Student: The target is a bacterial phosphonate ABC transporter ATP-binding protein: MIETRALHVAFRGQSALHDVNLQLGPGFTAIIGPSGAGKSTLMRAINGLVPATSGQVLLGGEGLGRPGSGLLRRQQRQLGMVFQQFNLVRRLSALDNVLLGRLGAVNPVLGALGIVPRAERAYALHLLERVGLADHAWKRADQLSGGQQQRVGVARALAQQPRVILADEPISSLDPRSASEVMELLRDIQERDGIAIVANLHFLYTVREYAARVVALKAGQLVFDGHPGQLDRALVHELYDHDPPAAPEGSPPQPPLNFVPAGSRRPPA

The starting design is a 79-residue minibinder: MSVEELASIPVEEFREMLRSGKISRQQAEAVIIYLAKTGNVNGAIMLLAEFDVFADERMDEEDRKVLYSVLRRLSRMLR

Where do they meet?

Tutor: The binder's fourth and fifth helices cover a largely nonpolar target surface including Leu49, Met81, Phe83, Val89, Leu100 and Leu103, bordered by the target's Arg90 and Arg91. Every structure here, and every gain, loss or lack of change, is a computational estimate, not a measurement. Each mutant is compared with the template, the best design so far.

Student: What happens with asparagine 42 to methionine?

Tutor: Predicted binding is weaker. The binder's Asn42 hydrogen-bonds to the target's Asn47 and the backbone of Leu79 and Met81. Methionine touches the target's Met81 and Phe83 but makes none of those bonds, which probably explains the loss.

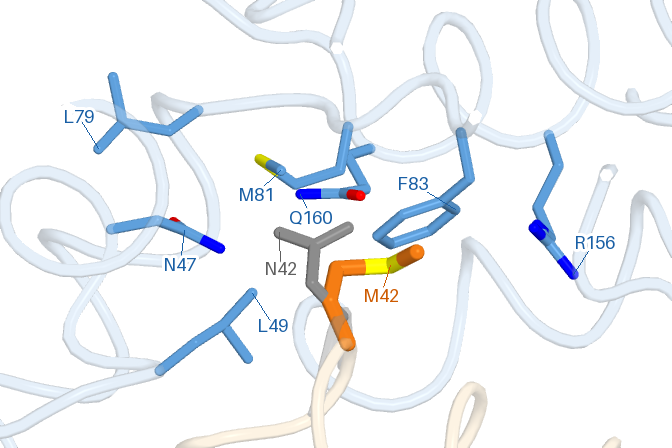
Asparagine 42 to methionine near the target's Asn47, Leu79, Met81 and Phe83, with the old side chain gray, the new one orange and target residues blue. These views use one predicted model apiece and draw its polar contacts as dashes; some don't hold up in repeat predictions, and the text doesn't count them.

Student: And aspartate 52 to glycine?

Tutor: The modelled interface deteriorates. Asp52, in the binder's fourth helix, touches the target's Val89, hydrogen-bonds to the Arg90 backbone and forms a salt bridge with Arg91. Glycine keeps none of this and the binder shifts, suggesting that the acid anchors it.

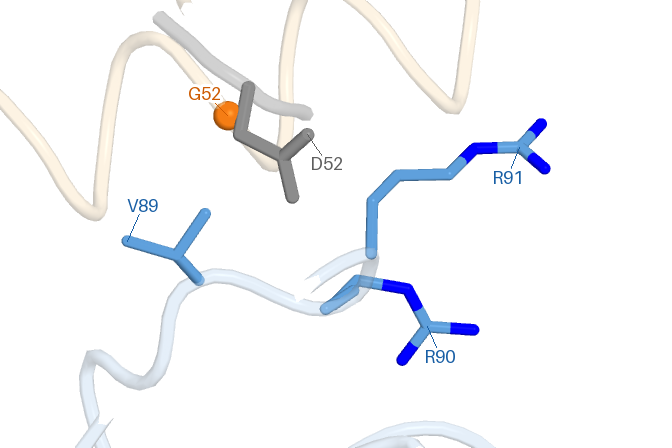
Aspartate 52 to glycine, with the target's Val89, Arg90 and Arg91.

Student: What about alanine 49 to valine with alanine 55 to valine?

Tutor: This mutant is predicted to bind better and becomes the template. The binder's Ala49 reaches only Asn87 in a target loop, whereas valine also meets Leu88 and Val89. The binder's position 55, previously out of contact, now grazes the target's Arg91. Fuller nonpolar packing may help, though neither mutation is tested alone.

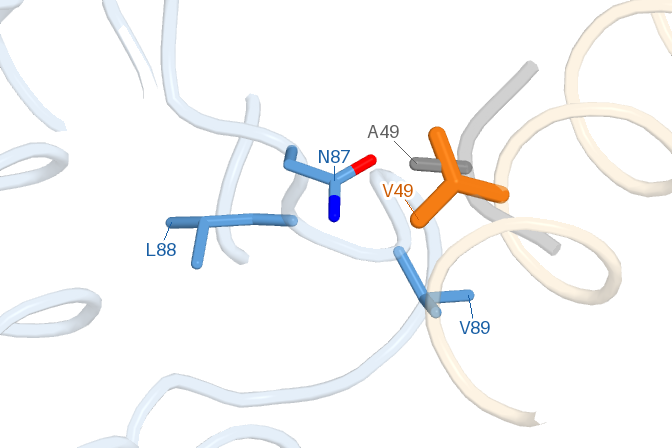
Alanine 49 to valine, with the target's Asn87, Leu88 and Val89.

Student: Leucine 67 to glutamine?

Tutor: Predicted binding is much weaker. Leu67, in the binder's fifth helix, lies against the target's Arg91. Glutamine stays there and even adds a hydrogen bond, but the binder's Met77 loses the target's Leu103. Leucine may better suit the arginine's hydrocarbon stem, or support the binder's own fold.

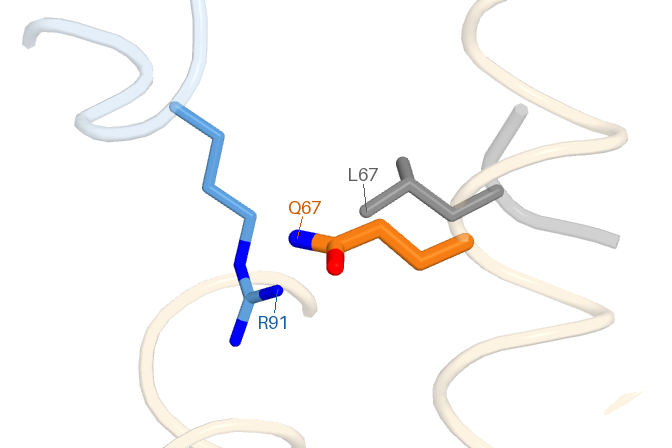
Leucine 67 to glutamine, with the target's Arg91.

Student: How about leucine 74 to alanine with arginine 79 to lysine?

Tutor: The modelled interface deteriorates sharply. The binder's Leu74 rests on the target's Leu103, which alanine no longer reaches. At the binder's tip, Arg79 lies against the target's Pro117, while lysine only brushes Asp96, Val116 and Pro117. Either loss of packing could be responsible.

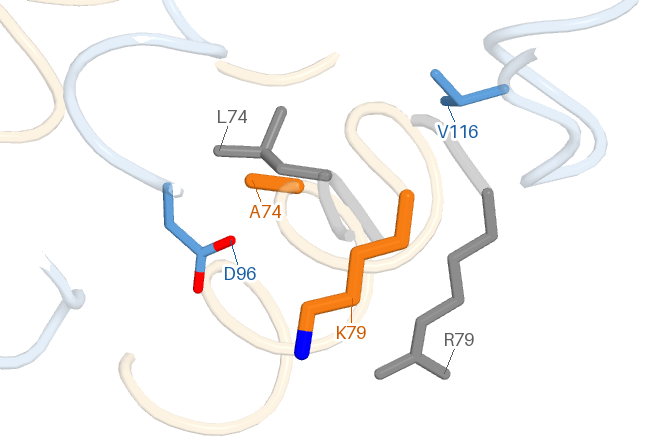
Leucine 74 to alanine and arginine 79 to lysine, with the target's Asp96 and Val116 and the old binder laid onto the new pose.

Student: Alanine 28 to glycine with valine 49 to threonine?

Tutor: The pair is predicted to weaken binding greatly. Threonine keeps valine's contacts and adds a hydrogen bond to the target's Asn87, while the binder's position 28 has no stable target contact either way. The contacts don't explain this, although burying a hydroxyl can be costly and glycine may loosen the third helix.

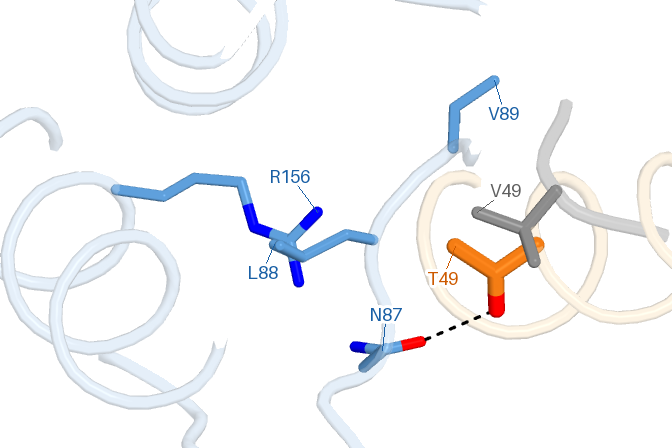
Valine 49 to threonine, with the target's Asn87, Leu88 and Val89.

Student: What of leucine 48 to tyrosine with aspartate 52 to serine?

Tutor: This one is predicted to bind far worse. The binder's Leu48 touches the target's Val89 and Leu100, but tyrosine keeps only Val89. Serine loses the bonds to the target's Arg90 and Arg91. The binder shifts again, consistent with a lost anchor, though tyrosine's bulk may contribute.

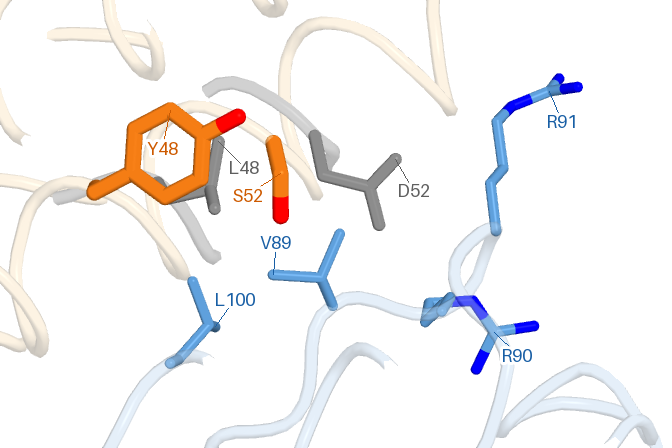
Leucine 48 to tyrosine and aspartate 52 to serine, with the target's Val89, Arg90, Arg91 and Leu100.

Student: And valine 53 to asparagine?

Tutor: The modelled interface improves, and this mutant becomes the template. Val53, in the binder's fourth helix, has no lasting target contact, while asparagine lightly touches the target's Arg90. Elsewhere, the binder's Asn42 regains its hydrogen bond to the target's Asn47, though other contacts are lost. A polar residue plausibly suits this charged edge.

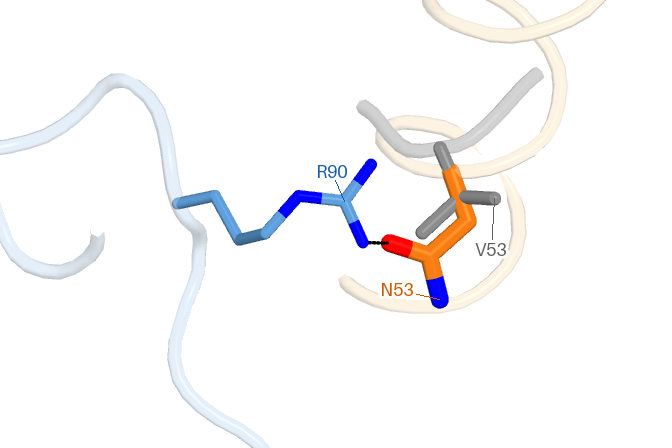
Valine 53 to asparagine, with the target's Arg90.

Student: Methionine 46 to alanine with valine 49 to methionine?

Tutor: Predicted binding is far weaker. The binder's Met46 covers the target's Leu49 and Phe83, whereas alanine just skims Leu49. The new methionine keeps the target's Asn87 but loses Leu88 and Val89. Both positions give up nonpolar contact, so a longer side chain need not pack better.

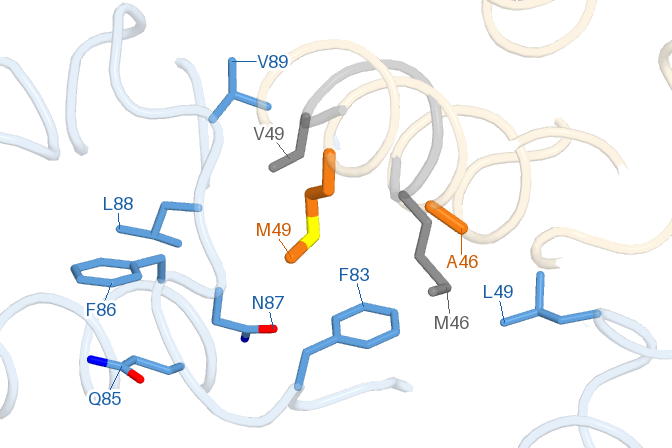
Methionine 46 to alanine and valine 49 to methionine, with the target's Leu49, Phe83, Asn87, Leu88 and Val89.

Student: What about aspartate 56 to tyrosine with leucine 67 to aspartate?

Tutor: Together they are predicted to weaken binding substantially. The binder's Asp56 forms salt bridges with the target's Arg90 and Arg91. Tyrosine lies against both and hydrogen-bonds to the target's Asp142, but offers no charge. Aspartate at 67 loses leucine's contact with Arg91. Either change could account for the result.

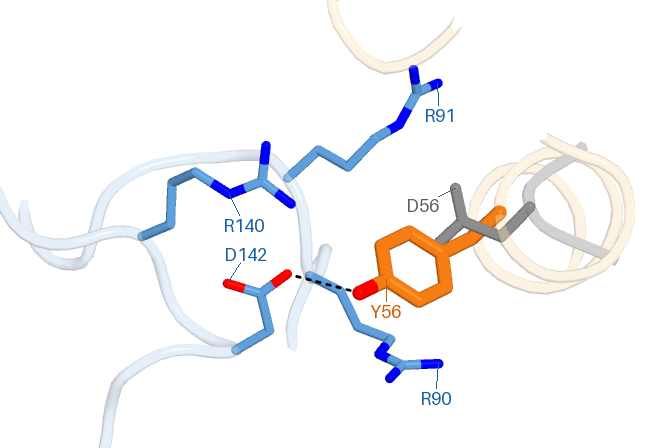
Aspartate 56 to tyrosine, with the target's Arg90, Arg91 and Asp142.

Student: Leucine 78 to phenylalanine?

Tutor: The mutant is predicted to bind worse. Leu78, at the end of the binder's fifth helix, sits against the target's Leu99, Arg102 and Leu103. Phenylalanine keeps these and adds Leu100 and Val116, so contacts alone don't explain it. Perhaps the rigid ring fits less comfortably.

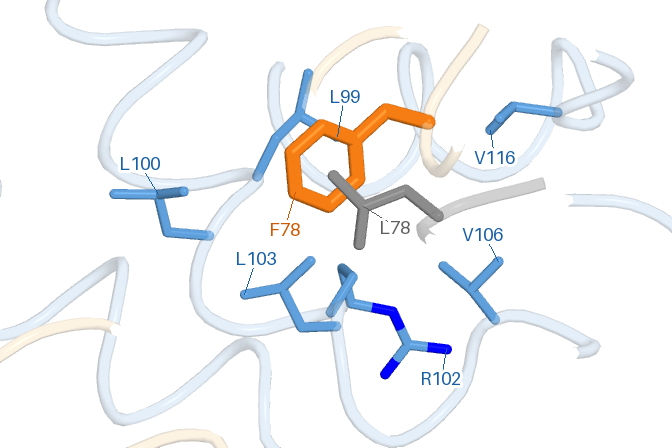
Leucine 78 to phenylalanine, with the target's Leu99, Leu100, Arg102, Leu103 and Val116.

Student: Methionine 46 to glutamine with leucine 78 to tyrosine?

Tutor: The modelled interface deteriorates markedly. Glutamine keeps the target's Phe83 but loses Leu49, and brings an amide to a nonpolar patch. Tyrosine adds the target's Val106 and Val116 to leucine's contacts, yet may share phenylalanine's difficulty in fitting.

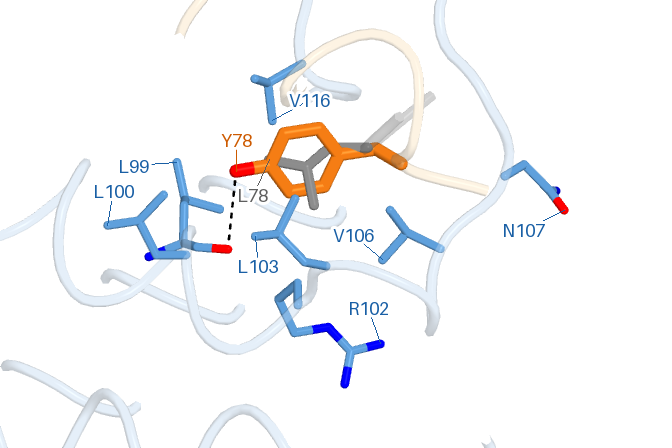
Leucine 78 to tyrosine, with the target's Leu99, Arg102, Leu103, Val106 and Val116.

Student: And isoleucine 45 to valine with valine 55 to proline?

Tutor: Predicted binding is a great deal weaker. Like the binder's Ile45, valine touches the target's Leu100 and Arg156. Proline loses the light contact with the target's Arg91, and the binder's neighbouring Asp56 loses its salt bridge to Arg90. Proline may distort the fourth helix, though the smaller valine could also matter.

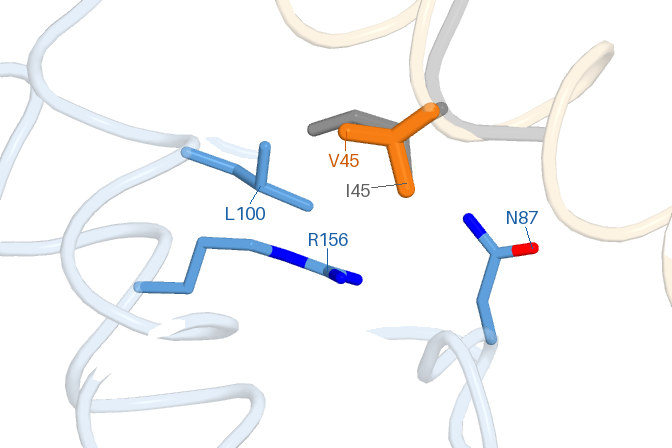
Isoleucine 45 to valine, with the target's Leu100 and Arg156.

Student: How about glutamate 12 to asparagine with aspartate 52 to methionine?

Tutor: This mutant is predicted to bind much worse. Glu12, in the binder's second helix, has a salt bridge to the target's Arg44 that asparagine loses. Methionine keeps only the target's Val89, giving up Arg90 and Arg91. The binder shifts, as with glycine and serine at 52, again suggesting that the charge matters.

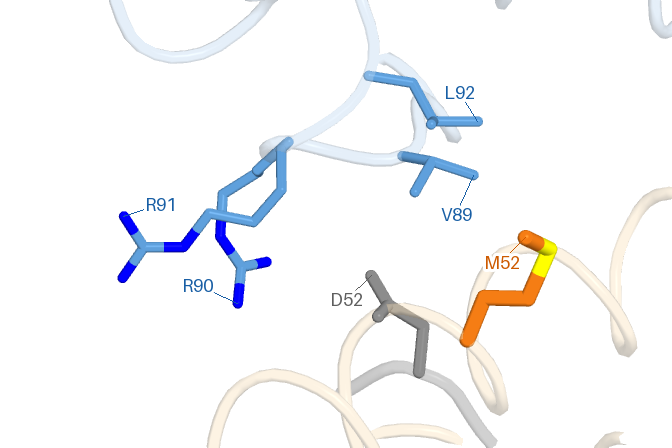
Aspartate 52 to methionine, with the target's Val89, Arg90 and Arg91.

Student: Leucine 67 to arginine with leucine 78 to tyrosine?

Tutor: These are predicted to weaken binding severely. Arginine puts a positive charge beside the target's Arg91, and the binder's Asp52 loses its salt bridge there. Tyrosine gains the target's Leu100, Val106 and a hydrogen bond to the Leu103 backbone, but loses Arg102. Repulsion and an awkward ring may both contribute.

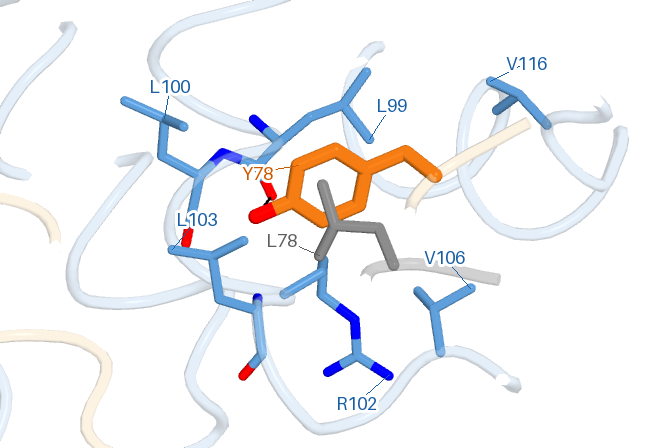
Leucine 78 to tyrosine, with the target's Leu99, Leu100, Arg102, Leu103 and Val106.

Student: What about aspartate 52 to glutamate with arginine 64 to glutamate?

Tutor: Predicted binding is stronger, making this the template. The longer Glu52 keeps the salt bridge to the target's Arg91 and hydrogen-bonds to the backbone of both Arg90 and Arg91. In the binder's fifth helix, Glu64 replaces a like charge near Arg91 with a salt bridge. Better charge matching probably helps, though the credit can't be divided.

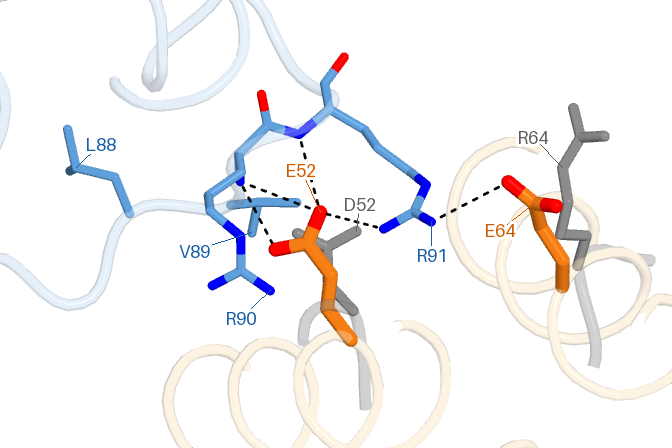
Aspartate 52 to glutamate and arginine 64 to glutamate, with the target's Val89, Arg90 and Arg91.

Student: And asparagine 42 to lysine with leucine 67 to glutamate?

Tutor: The modelled interface deteriorates greatly. Lysine touches the target's Asn47, Leu49 and Met81 but loses asparagine's hydrogen bond to the Leu79 backbone. Glutamate adds a salt bridge to the target's Arg91, which evidently doesn't rescue the pair. Every polar replacement for the binder's Leu67 fares poorly, although only glutamine is tested alone.

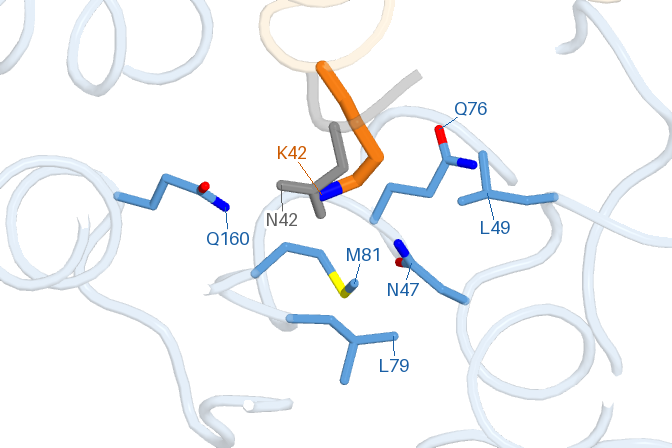
Asparagine 42 to lysine, with the target's Asn47, Leu49, Leu79 and Met81.

Student: Which design is best overall?

Tutor: The one carrying Val49, Glu52, Asn53, Val55 and Glu64. It has a confidently modelled interface and is predicted to bind far better than the start: MSVEELASIPVEEFREMLRSGKISRQQAEAVIIYLAKTGNVNGAIMLLVEFENFVDERMDEEDEKVLYSVLRRLSRMLR

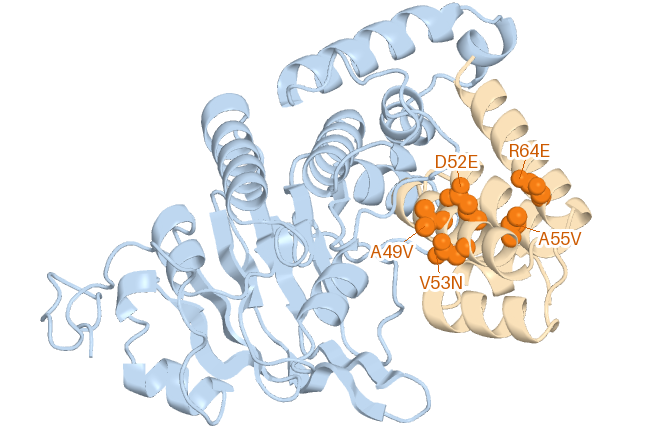
The final complex, with the target pale blue, the binder pale orange and side chains that differ from the start as orange spheres.

Student: So what does this target want from a binder?

Tutor: The predictions favor a nonpolar centre with acidic residues beside it. The binder's Ile45, Met46, Leu48 and Val49 cover the target's Leu49, Phe83, Val89 and Leu100, while the binder's Leu74 and Leu78 meet the target's Leu103. Acids at binder positions 52, 56 and 64 complement the target's Arg90 and Arg91, with the polar Asn53 alongside. Binder position 42 favors asparagine, which bonds to the target's backbone, and 67 favors leucine even beside an arginine.

They disfavor removing the acid at 52, polar or charged residues at 67, and aromatic rings at 78. Trimming the nonpolar side chains, or putting glycine or proline into helices, also looks unfavorable, though most of that evidence comes from paired mutations.